# Substitutions in a minibinder against a STAS/SEC14 domain-containing protein

The surface that the binder covers on its target, a STAS/SEC14 domain-containing protein from Verrucomicrobiota, combines two largely hydrophobic helical segments with neighbouring loops that carry tryptophans, glycines and charged residues. The 66-residue minibinder meets it with a helix and several β-strands.

Target sequence: MPVQIQYQPHDIYVLRFSGILKRSEFAAEQSALARQIDTGSKPRLLVILENFEGWERGADWNDLDFLISHGGKIHKIAIIAEPRWETLALAFAGAGVRRAPVNFFPPNELEQARSWLAE

Starting binder sequence: MIYDIKIKDGNSRKAFKEEAKKLVEEAEDKRVEFILDFADGTKMKVVAFYNEIDGGFYLAPVEVYN

Predicted starting complex, target first:
Amino acid sequence: MPVQIQYQPHDIYVLRFSGILKRSEFAAEQSALARQIDTGSKPRLLVILENFEGWERGADWNDLDFLISHGGKIHKIAIIAEPRWETLALAFAGAGVRRAPVNFFPPNELEQARSWLAE
Amino acid sequence: MIYDIKIKDGNSRKAFKEEAKKLVEEAEDKRVEFILDFADGTKMKVVAFYNEIDGGFYLAPVEVYN
């Protein structure tokens, strides 16, 4: 059970990934987010990488269509992971290039991440 | 055009994102491809682009390998 979506108050969407992130799981999450955005939601994402082992080898991660159509509707992204993943996770999420703020939090700062997302 | 960038820490990542925005603004088609080389041997192919629809800059991952 490496990926789950849970909906939280204040348009916070919780995404949990564990183990190796597969392209199919990433695509399923993007489709779910797109459906929520199409109903008028402007989600704030809490992305939790538990026991994370990186990305599926050889997968095509191209999400250009999603970013063009829906990327501008995402308000904020908080990423929770072991510190060794910080640089890679921030790069994958486009931190600092995309307009939406993207911040990283270690696992013991879940409440700080939730508080930051609510701002 | 594809640029090779080494990402070793938060400072090099911050420097990359500033440079990526400048290169995208200068590019004729408003998009630039990068190969990001991370300290642990991971490589990430990405596309940085300007989206005329919402006026934003984006970084789209294409491939992750090591």
């Amino acid at each position: 059970m490496p990926v789950q979506i849970q909906y939280q108050p204040h348009d916070i969407y919780v995404l949990r990934f564990s183990g190796i992130l597969k392209r199919s799981e990433f695509a399923a999450e993007q489709s779910a987010l797109a459906r929520q955005i199409d109903t008028g939601s402007k989600p704030r994402l809490l992305v939790i990488l538990e026991n994370f082992e990186g990305w599926e080898r050889g997968a095509d991660w191209n999400d250009l269509d999603f970013l063009i159509s829906h990327g501008g509707k995402i308000h904020k992204i908080a990423i929770i992971a072991e510190p060794r993943w910080e640089t890679l996770a921030l790069a994958f999420a486009g931190a600092g290039v995309r307009r939406a703020p993207v911040n990283f939090f270690p696992p013991n700062e879940l409440e700080q991440a939730r508080s930051w997302l609510a701002e | 055009m594809i640029y090779d960038i080494k990402i070793k820490d938060g400072n090099s990542r911050k420097a990359f994102k500033e440079e990526a925005k400048k290169l995208v603004e200068e590019a004729e088609d408003k998009r630039v491809e990068f190969i990001l080389d991370f300290a642990d041997g991971t490589k990430m192919k990405v596309v940085a682009f300007y989206n005329e629809i919402d006026g934003g800059f984006y970084l789209a991952p294409v491939e992750v390998y090591n």

All structures and effects on binding are computational predictions, and none is measured. Each design is made from the running best, initially the starting binder, and compared with it. Substitutions are carried forward only when a design becomes the running best.

## Strand residues facing the target helices

In design 1, the binder is changed by p.Phe49Trp, and binding is predicted to be greatly impaired. Phe49, on strand 3, rests against target Leu64, Leu67 and Ile68. With tryptophan there is no reliable model of the complex, possibly because the larger indole fits this aliphatic patch poorly.

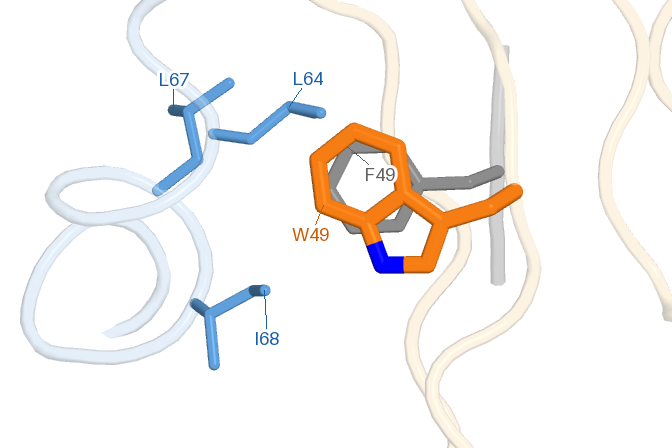
The p.Phe49Trp substitution, with the old side chain in gray, the new one in orange, and target Leu64, Leu67 and Ile68 in blue. In every panel, a dashed line is a polar contact in that particular model; the text goes by what most predictions agree on, which may be fewer bonds.

Carrying p.Phe49Arg, the modelled complex of design 2 appears far less stable than the running best. The binder's placement is again uncertain, so no new contacts can be assigned. A charged guanidinium group is probably a poor replacement for a phenyl ring against leucine and isoleucine.

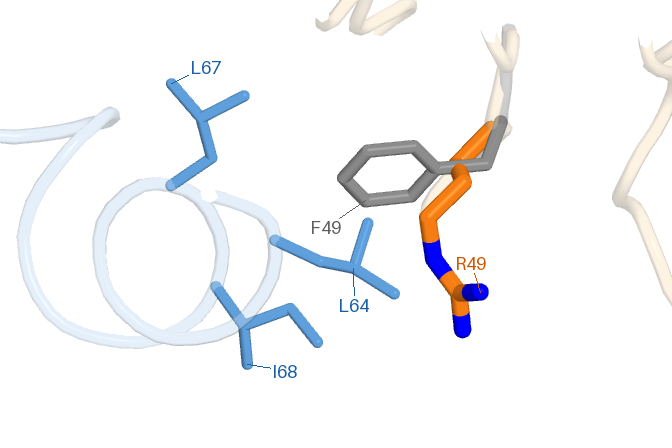
The p.Phe49Arg variant laid onto the earlier pose, beside target Leu64, Leu67 and Ile68.

According to the structural model, p.Phe38Arg (design 3) decreases binding to the target. Phe38, on strand 2, covers target Thr87, Leu88 and Ala91, whereas the arginine variant cannot be positioned with confidence. The likely cost is the exchange of nonpolar packing for a charge that is hard to bury.

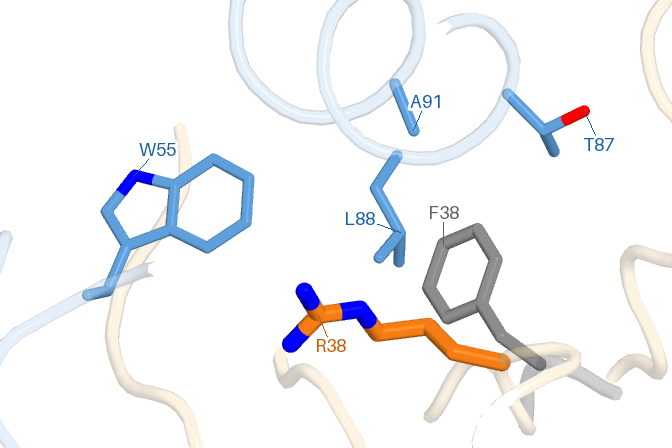
The p.Phe38Arg variant laid onto the earlier pose, beside target Trp55, Thr87, Leu88 and Ala91.

## The binder helix

In design 4, p.Arg13Leu yields a much stronger predicted binder. Arg13, on helix 1, lies against target Leu90, while leucine settles against target Thr87 and Ala91. Binder Lys17 also gains packing and a hydrogen bond to the backbone at target Ala95. A compact, uncharged side chain plausibly suits this mostly nonpolar helix face better. This design becomes the running best.

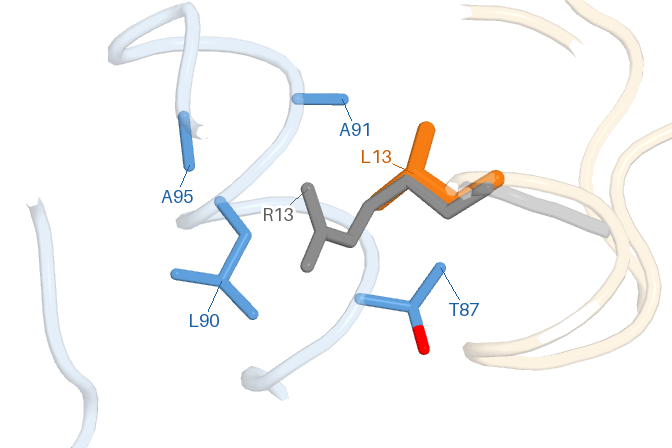
The p.Arg13Leu substitution with target Thr87, Leu90, Ala91 and Ala95.

Design 5 introduces p.Lys21His, with no net effect expected on binding. Lys21, further along the helix, hydrogen-bonds to the backbone of target Gly96 and leans on Val97. Histidine instead bonds to the backbone of target Val97, so one polar contact with this loop may stand in for another.

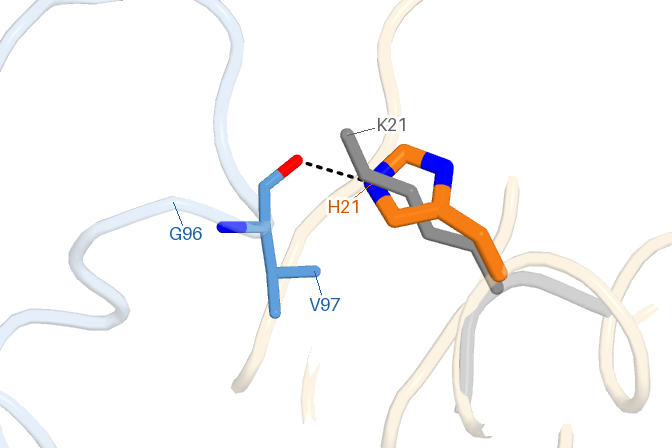
The p.Lys21His substitution with target Gly96 and Val97.

## Strands 3 and 4

With p.Leu59Ile + p.Ala60Val, the modelled complex of design 6 appears about as stable as the running best. On strand 4, Ile59 keeps leucine's contact with target Val97 but loses Gly94. Ala60 only grazes target Leu64 and Leu67, and valine extends this light contact to Asn62 and Asp63. Binder Tyr58 gains target Leu64, while binder Lys21 releases its loop and Phe49 loses target Leu67. Gains and losses may cancel.

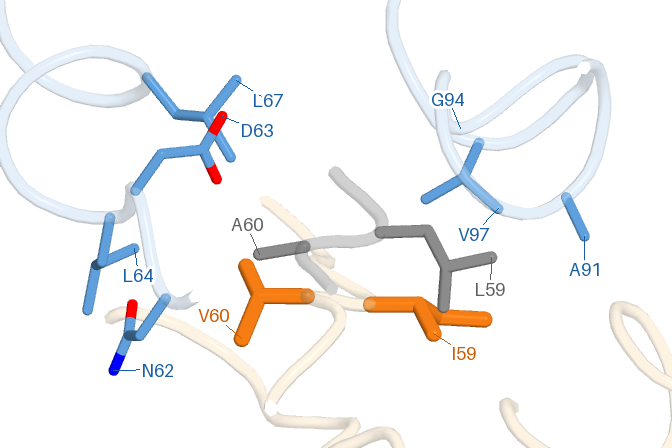
The p.Leu59Ile + p.Ala60Val pair with target residues including Asn62, Asp63, Leu64, Leu67, Gly94 and Val97.

The model indicates that p.Asn51His (design 7) decreases binding. Asn51, on strand 3, both touches target Ile68 and hydrogen-bonds to its backbone, but histidine retains only the packing. Binder Lys21 also loses target Gly96 and Val97, and binder Phe49 loses target Leu67. Those two changes are tolerated in design 6, so they need not be the cause.

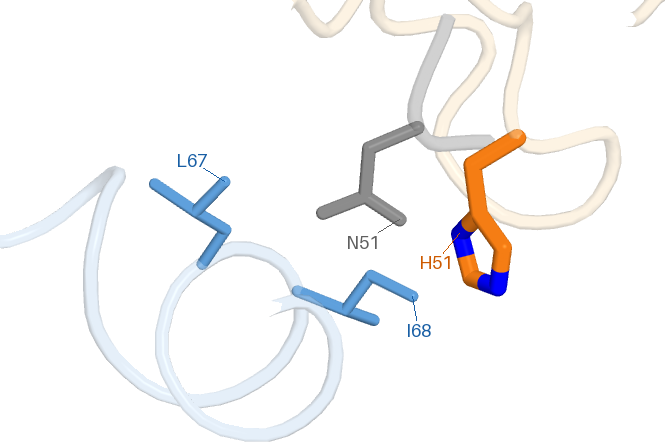
The p.Asn51His substitution with target Leu67 and Ile68.

In design 8, p.Val47Ile + p.Val64Ile gives a stronger predicted binder. On strand 3, Val47 has no persistent contact, and isoleucine just reaches target Leu64. On strand 4, binder Ile64 keeps valine's contacts with target Trp55 and Arg57 and adds Trp61 and Phe92. Fuller packing in this aromatic cluster is a plausible explanation, although neither substitution is tested alone. Both enter the running best.

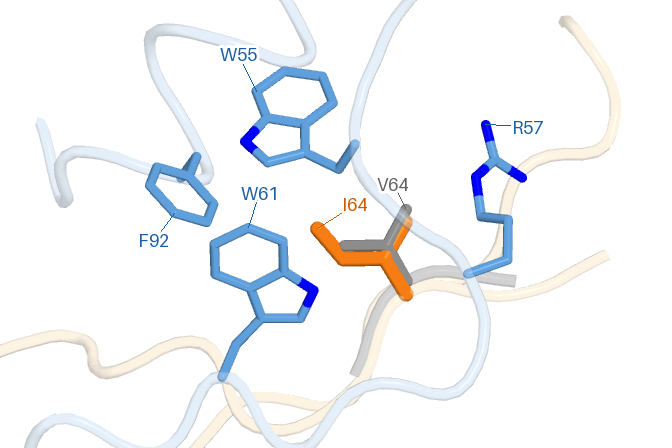
The p.Val64Ile substitution with target Trp55, Arg57, Trp61 and Phe92.

Design 9 changes the binder by p.Asn51Tyr, with no net effect on computed binding. Tyrosine stays against target Ile68 but gives up the hydrogen bond. Binder Tyr58 gains target Ile68, while binder Lys17 loses target Gly96 and binder Lys21 disengages from the same loop. Since histidine and tyrosine both forfeit asparagine's hydrogen bond, that loss alone does not explain design 7. Added packing may compensate here.

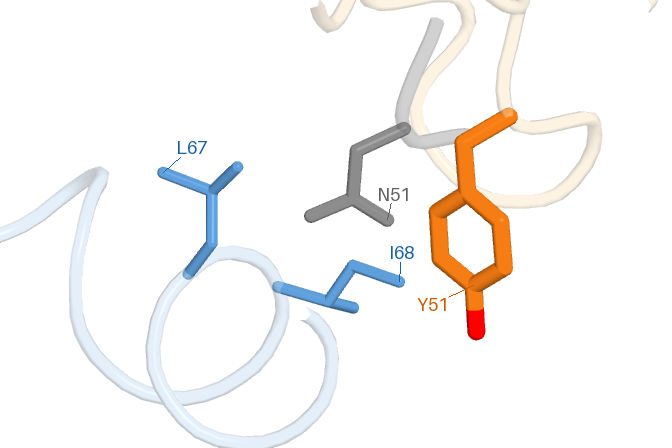
The p.Asn51Tyr substitution with target Leu67 and Ile68.

Carrying p.Ile64Asn, the modelled complex of design 10 appears far less stable than the running best. Isoleucine nestles among target Trp55, Arg57, Trp61 and Phe92, and with asparagine no dependable binding mode emerges. The amide probably sheds water at a cost that these mostly aromatic surroundings cannot repay.

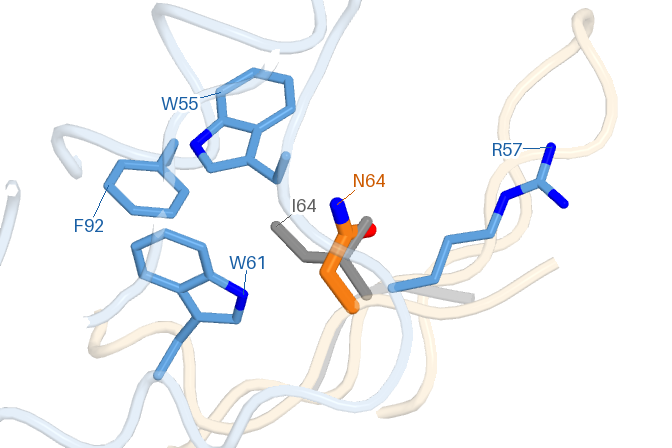
The p.Ile64Asn substitution with target Trp55, Arg57, Trp61 and Phe92.

According to the model, p.Phe49Arg on the present running best (design 11) decreases binding. Arginine only brushes target Leu64, abandoning phenylalanine's packing across Leu64, Leu67 and Ile68. Binder Lys21 and Asn51 lose their hydrogen bonds, although Tyr58 and Pro61 gain target Ile68 and Trp61, respectively. Together with design 2, this suggests that the patch disfavors a charged side chain in either background.

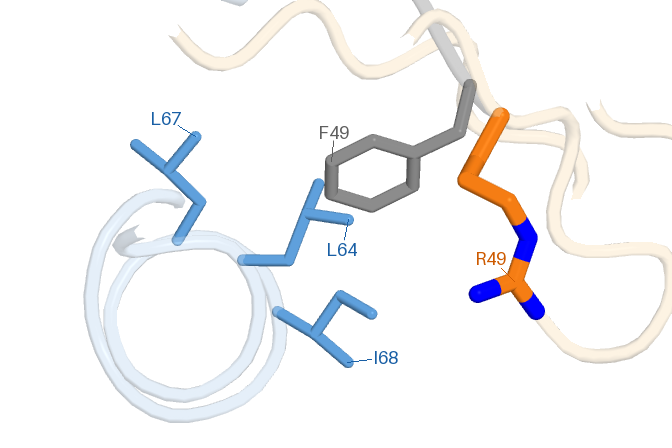
The p.Phe49Arg substitution with target Leu64, Leu67 and Ile68.

In design 12, p.Tyr58Val + p.Val62Asp leaves a weaker predicted binder. Tyr58, on strand 4, lies over target Leu67 and Gly71 and hydrogen-bonds to the Gly72 backbone, whereas valine reaches only Leu67. Binder Asp62 preserves the main-chain pairing with target Trp61 and adds a hydrogen bond to target Asn62, but places its negative charge near target Asp60. Elsewhere, binder Thr42 gains a bond to target Arg57, while binder Lys21 and Phe49 lose contacts. Lost aromatic packing, charge repulsion or both could be responsible.

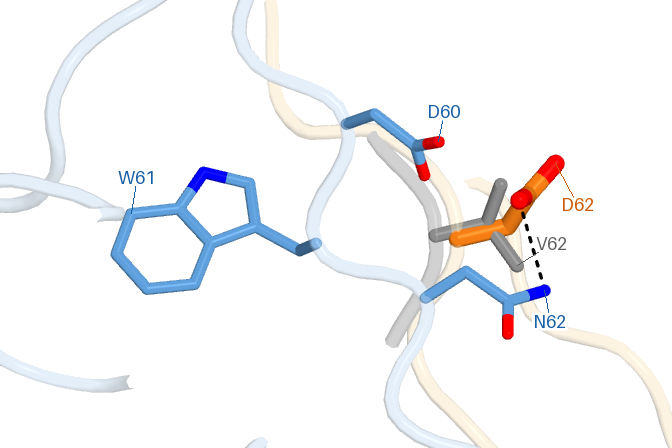
The p.Val62Asp substitution with target Asp60, Trp61 and Asn62.

## The end of strand 4

Design 13 introduces p.Tyr65Phe, and no net effect on binding is predicted. Both rings make only glancing contact with target Arg57, which suggests that the hydroxyl contributes little.

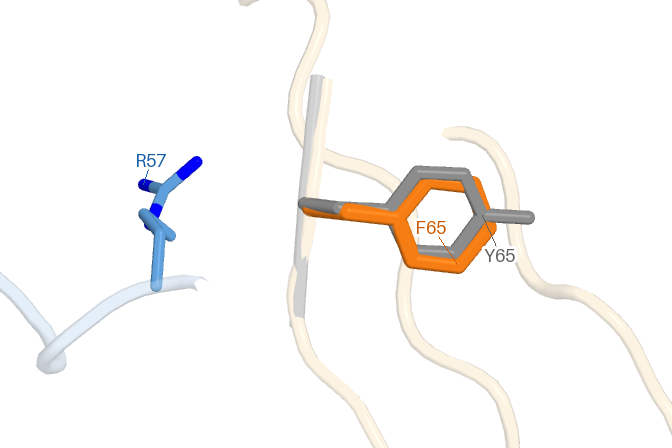
The p.Tyr65Phe substitution with target Arg57.

With p.Tyr65Ile, the modelled complex of design 14 appears less stable than the running best. The marginal contact with target Arg57 disappears, which hardly explains the result. An aromatic ring may help support this end of the binder.

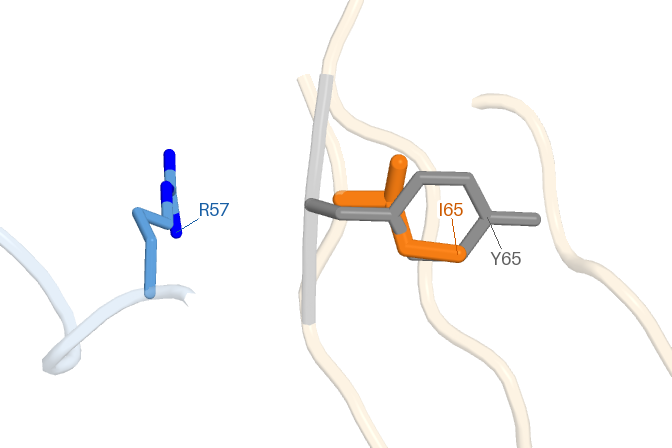
The p.Tyr65Ile substitution with target Arg57.

## Residues facing the target loops

The model indicates that p.Ala48Val (design 15) increases binding. Ala48, on strand 3, has no lasting contact, and valine lightly touches target Val97. Meanwhile, binder Asp54 loses a hydrogen bond to target Gly72, and binder Leu59 loses target Gly94. The contacts do not account for the gain, though valine's preference for β-strands may stabilize the sheet. This design becomes the running best.

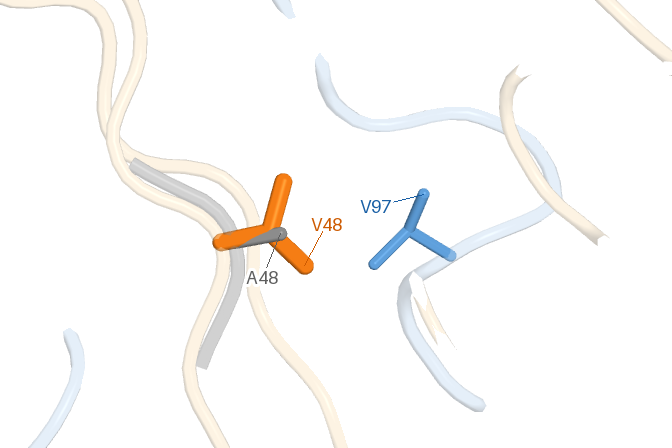
The p.Ala48Val substitution with target Val97.

In design 16, p.Pro61Met + p.Glu63Phe produces a much weaker predicted binder. Pro61, on strand 4, pairs its backbone with target Asn62 and sits against Phe92. Methionine loses both interactions and merely skims target Asn62 and Asp63. Binder Glu63 grazes target Ala59 and Trp61, whereas phenylalanine rests on Asp60. Binder Met44, Val48 and Leu59 gain packing, but Lys21 loses some, and Asn51 and Tyr58 lose their hydrogen bonds. The strand may be seated differently, with neither substitution identifiable as the cause.

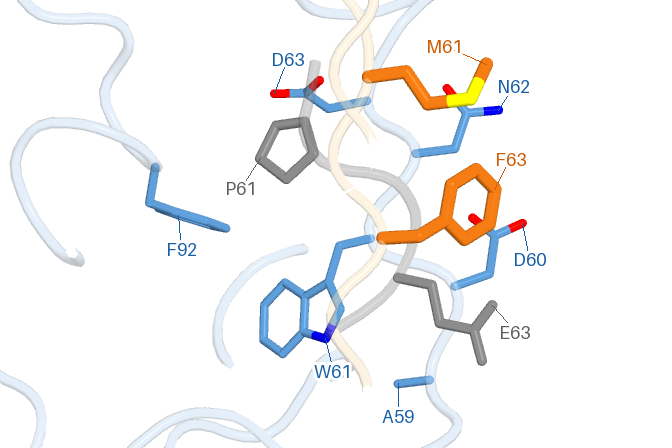
The p.Pro61Met + p.Glu63Phe pair with target Ala59, Asp60, Trp61, Asn62, Asp63 and Phe92.

Design 17 changes the binder by p.Pro61Trp, and a large impairment of binding is predicted. Tryptophan retains the interactions with target Asn62 and Phe92 and adds target Trp55 and Trp61. However, binder Leu13 loses target Leu90, and binder Asn66 loses its hydrogen bond to target Arg57. The local contacts do not explain so large a decline. Proline's compact ring or constrained backbone may matter, which would also fit design 16.

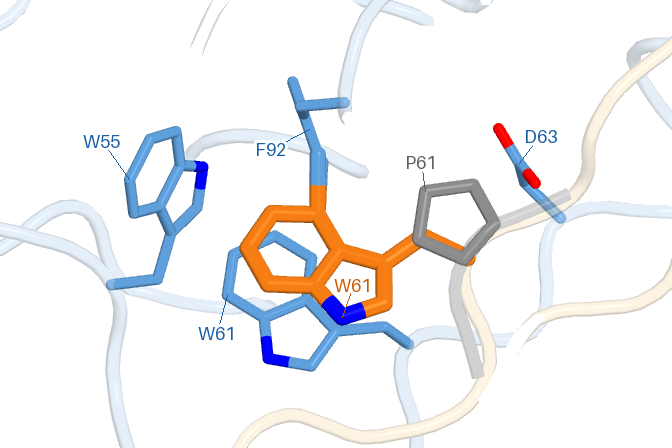
The p.Pro61Trp substitution with target Trp55, Trp61, Asp63 and Phe92.

Carrying p.Lys17Ala, the modelled complex of design 18 appears more stable than the running best. On helix 1, alanine stays against target Gly96 and Val97 but gives up lysine's packing and hydrogen bond at Ala95. Binder Tyr58 and Leu59 gain packing against target Gly72 and Gly94, respectively, while binder Asp54 loses its backbone bond to target Arg99. A small, helix-favoring residue may let the loop settle more comfortably against the binder. The substitution is retained.

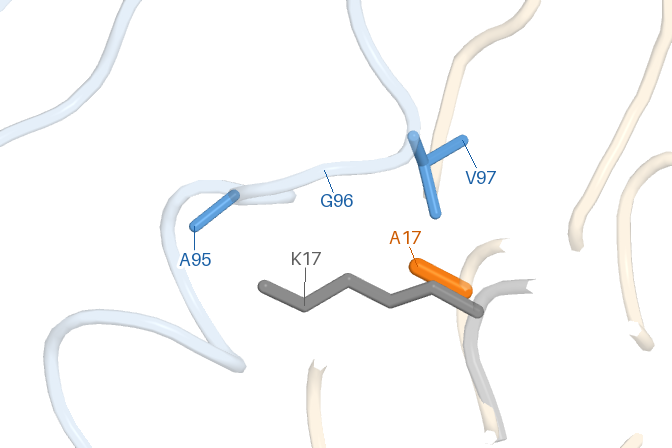
The p.Lys17Ala substitution with target Ala95, Gly96 and Val97.

## The whole interface

Design 18 is the best overall, carrying p.Arg13Leu + p.Lys17Ala + p.Val47Ile + p.Ala48Val + p.Val64Ile. Its interface is modelled with confidence, and it is predicted to bind far better than the starting binder.

Final binder sequence: MIYDIKIKDGNSLKAFAEEAKKLVEEAEDKRVEFILDFADGTKMKVIVFYNEIDGGFYLAPVEIYN

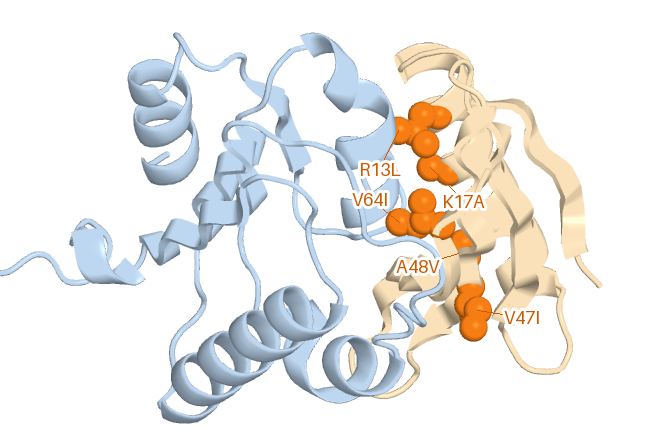
The final complex, with the target in pale blue, the binder in pale orange, and side chains that differ from the start as orange spheres.

The predictions favor well-fitted nonpolar side chains over both target helices. Binder Leu13 and Phe38, accompanied by Thr42 and Met44, cover the helix around target Ala91. Binder Phe49 and Tyr58 cover the helix around target Leu67. Arginine is disfavored at binder positions 13, 38 and 49, as is the bulkier tryptophan at 49.

At the loops, the predictions favor a small alanine at binder position 17 and valine at 48, both near target Val97. They also favor isoleucine at binder position 64, tested together with Ile47, against target Trp55, Trp61 and Phe92. Binder Pro61 and Val62 supply backbone pairing with the target, and position 65 fares better with an aromatic ring than with isoleucine. There is some latitude for histidine at 21 and tyrosine at 51. The changes to avoid are asparagine at 64, histidine at 51, bulky replacements for Pro61, and shortening Tyr58 while placing an acid beside target Asp60.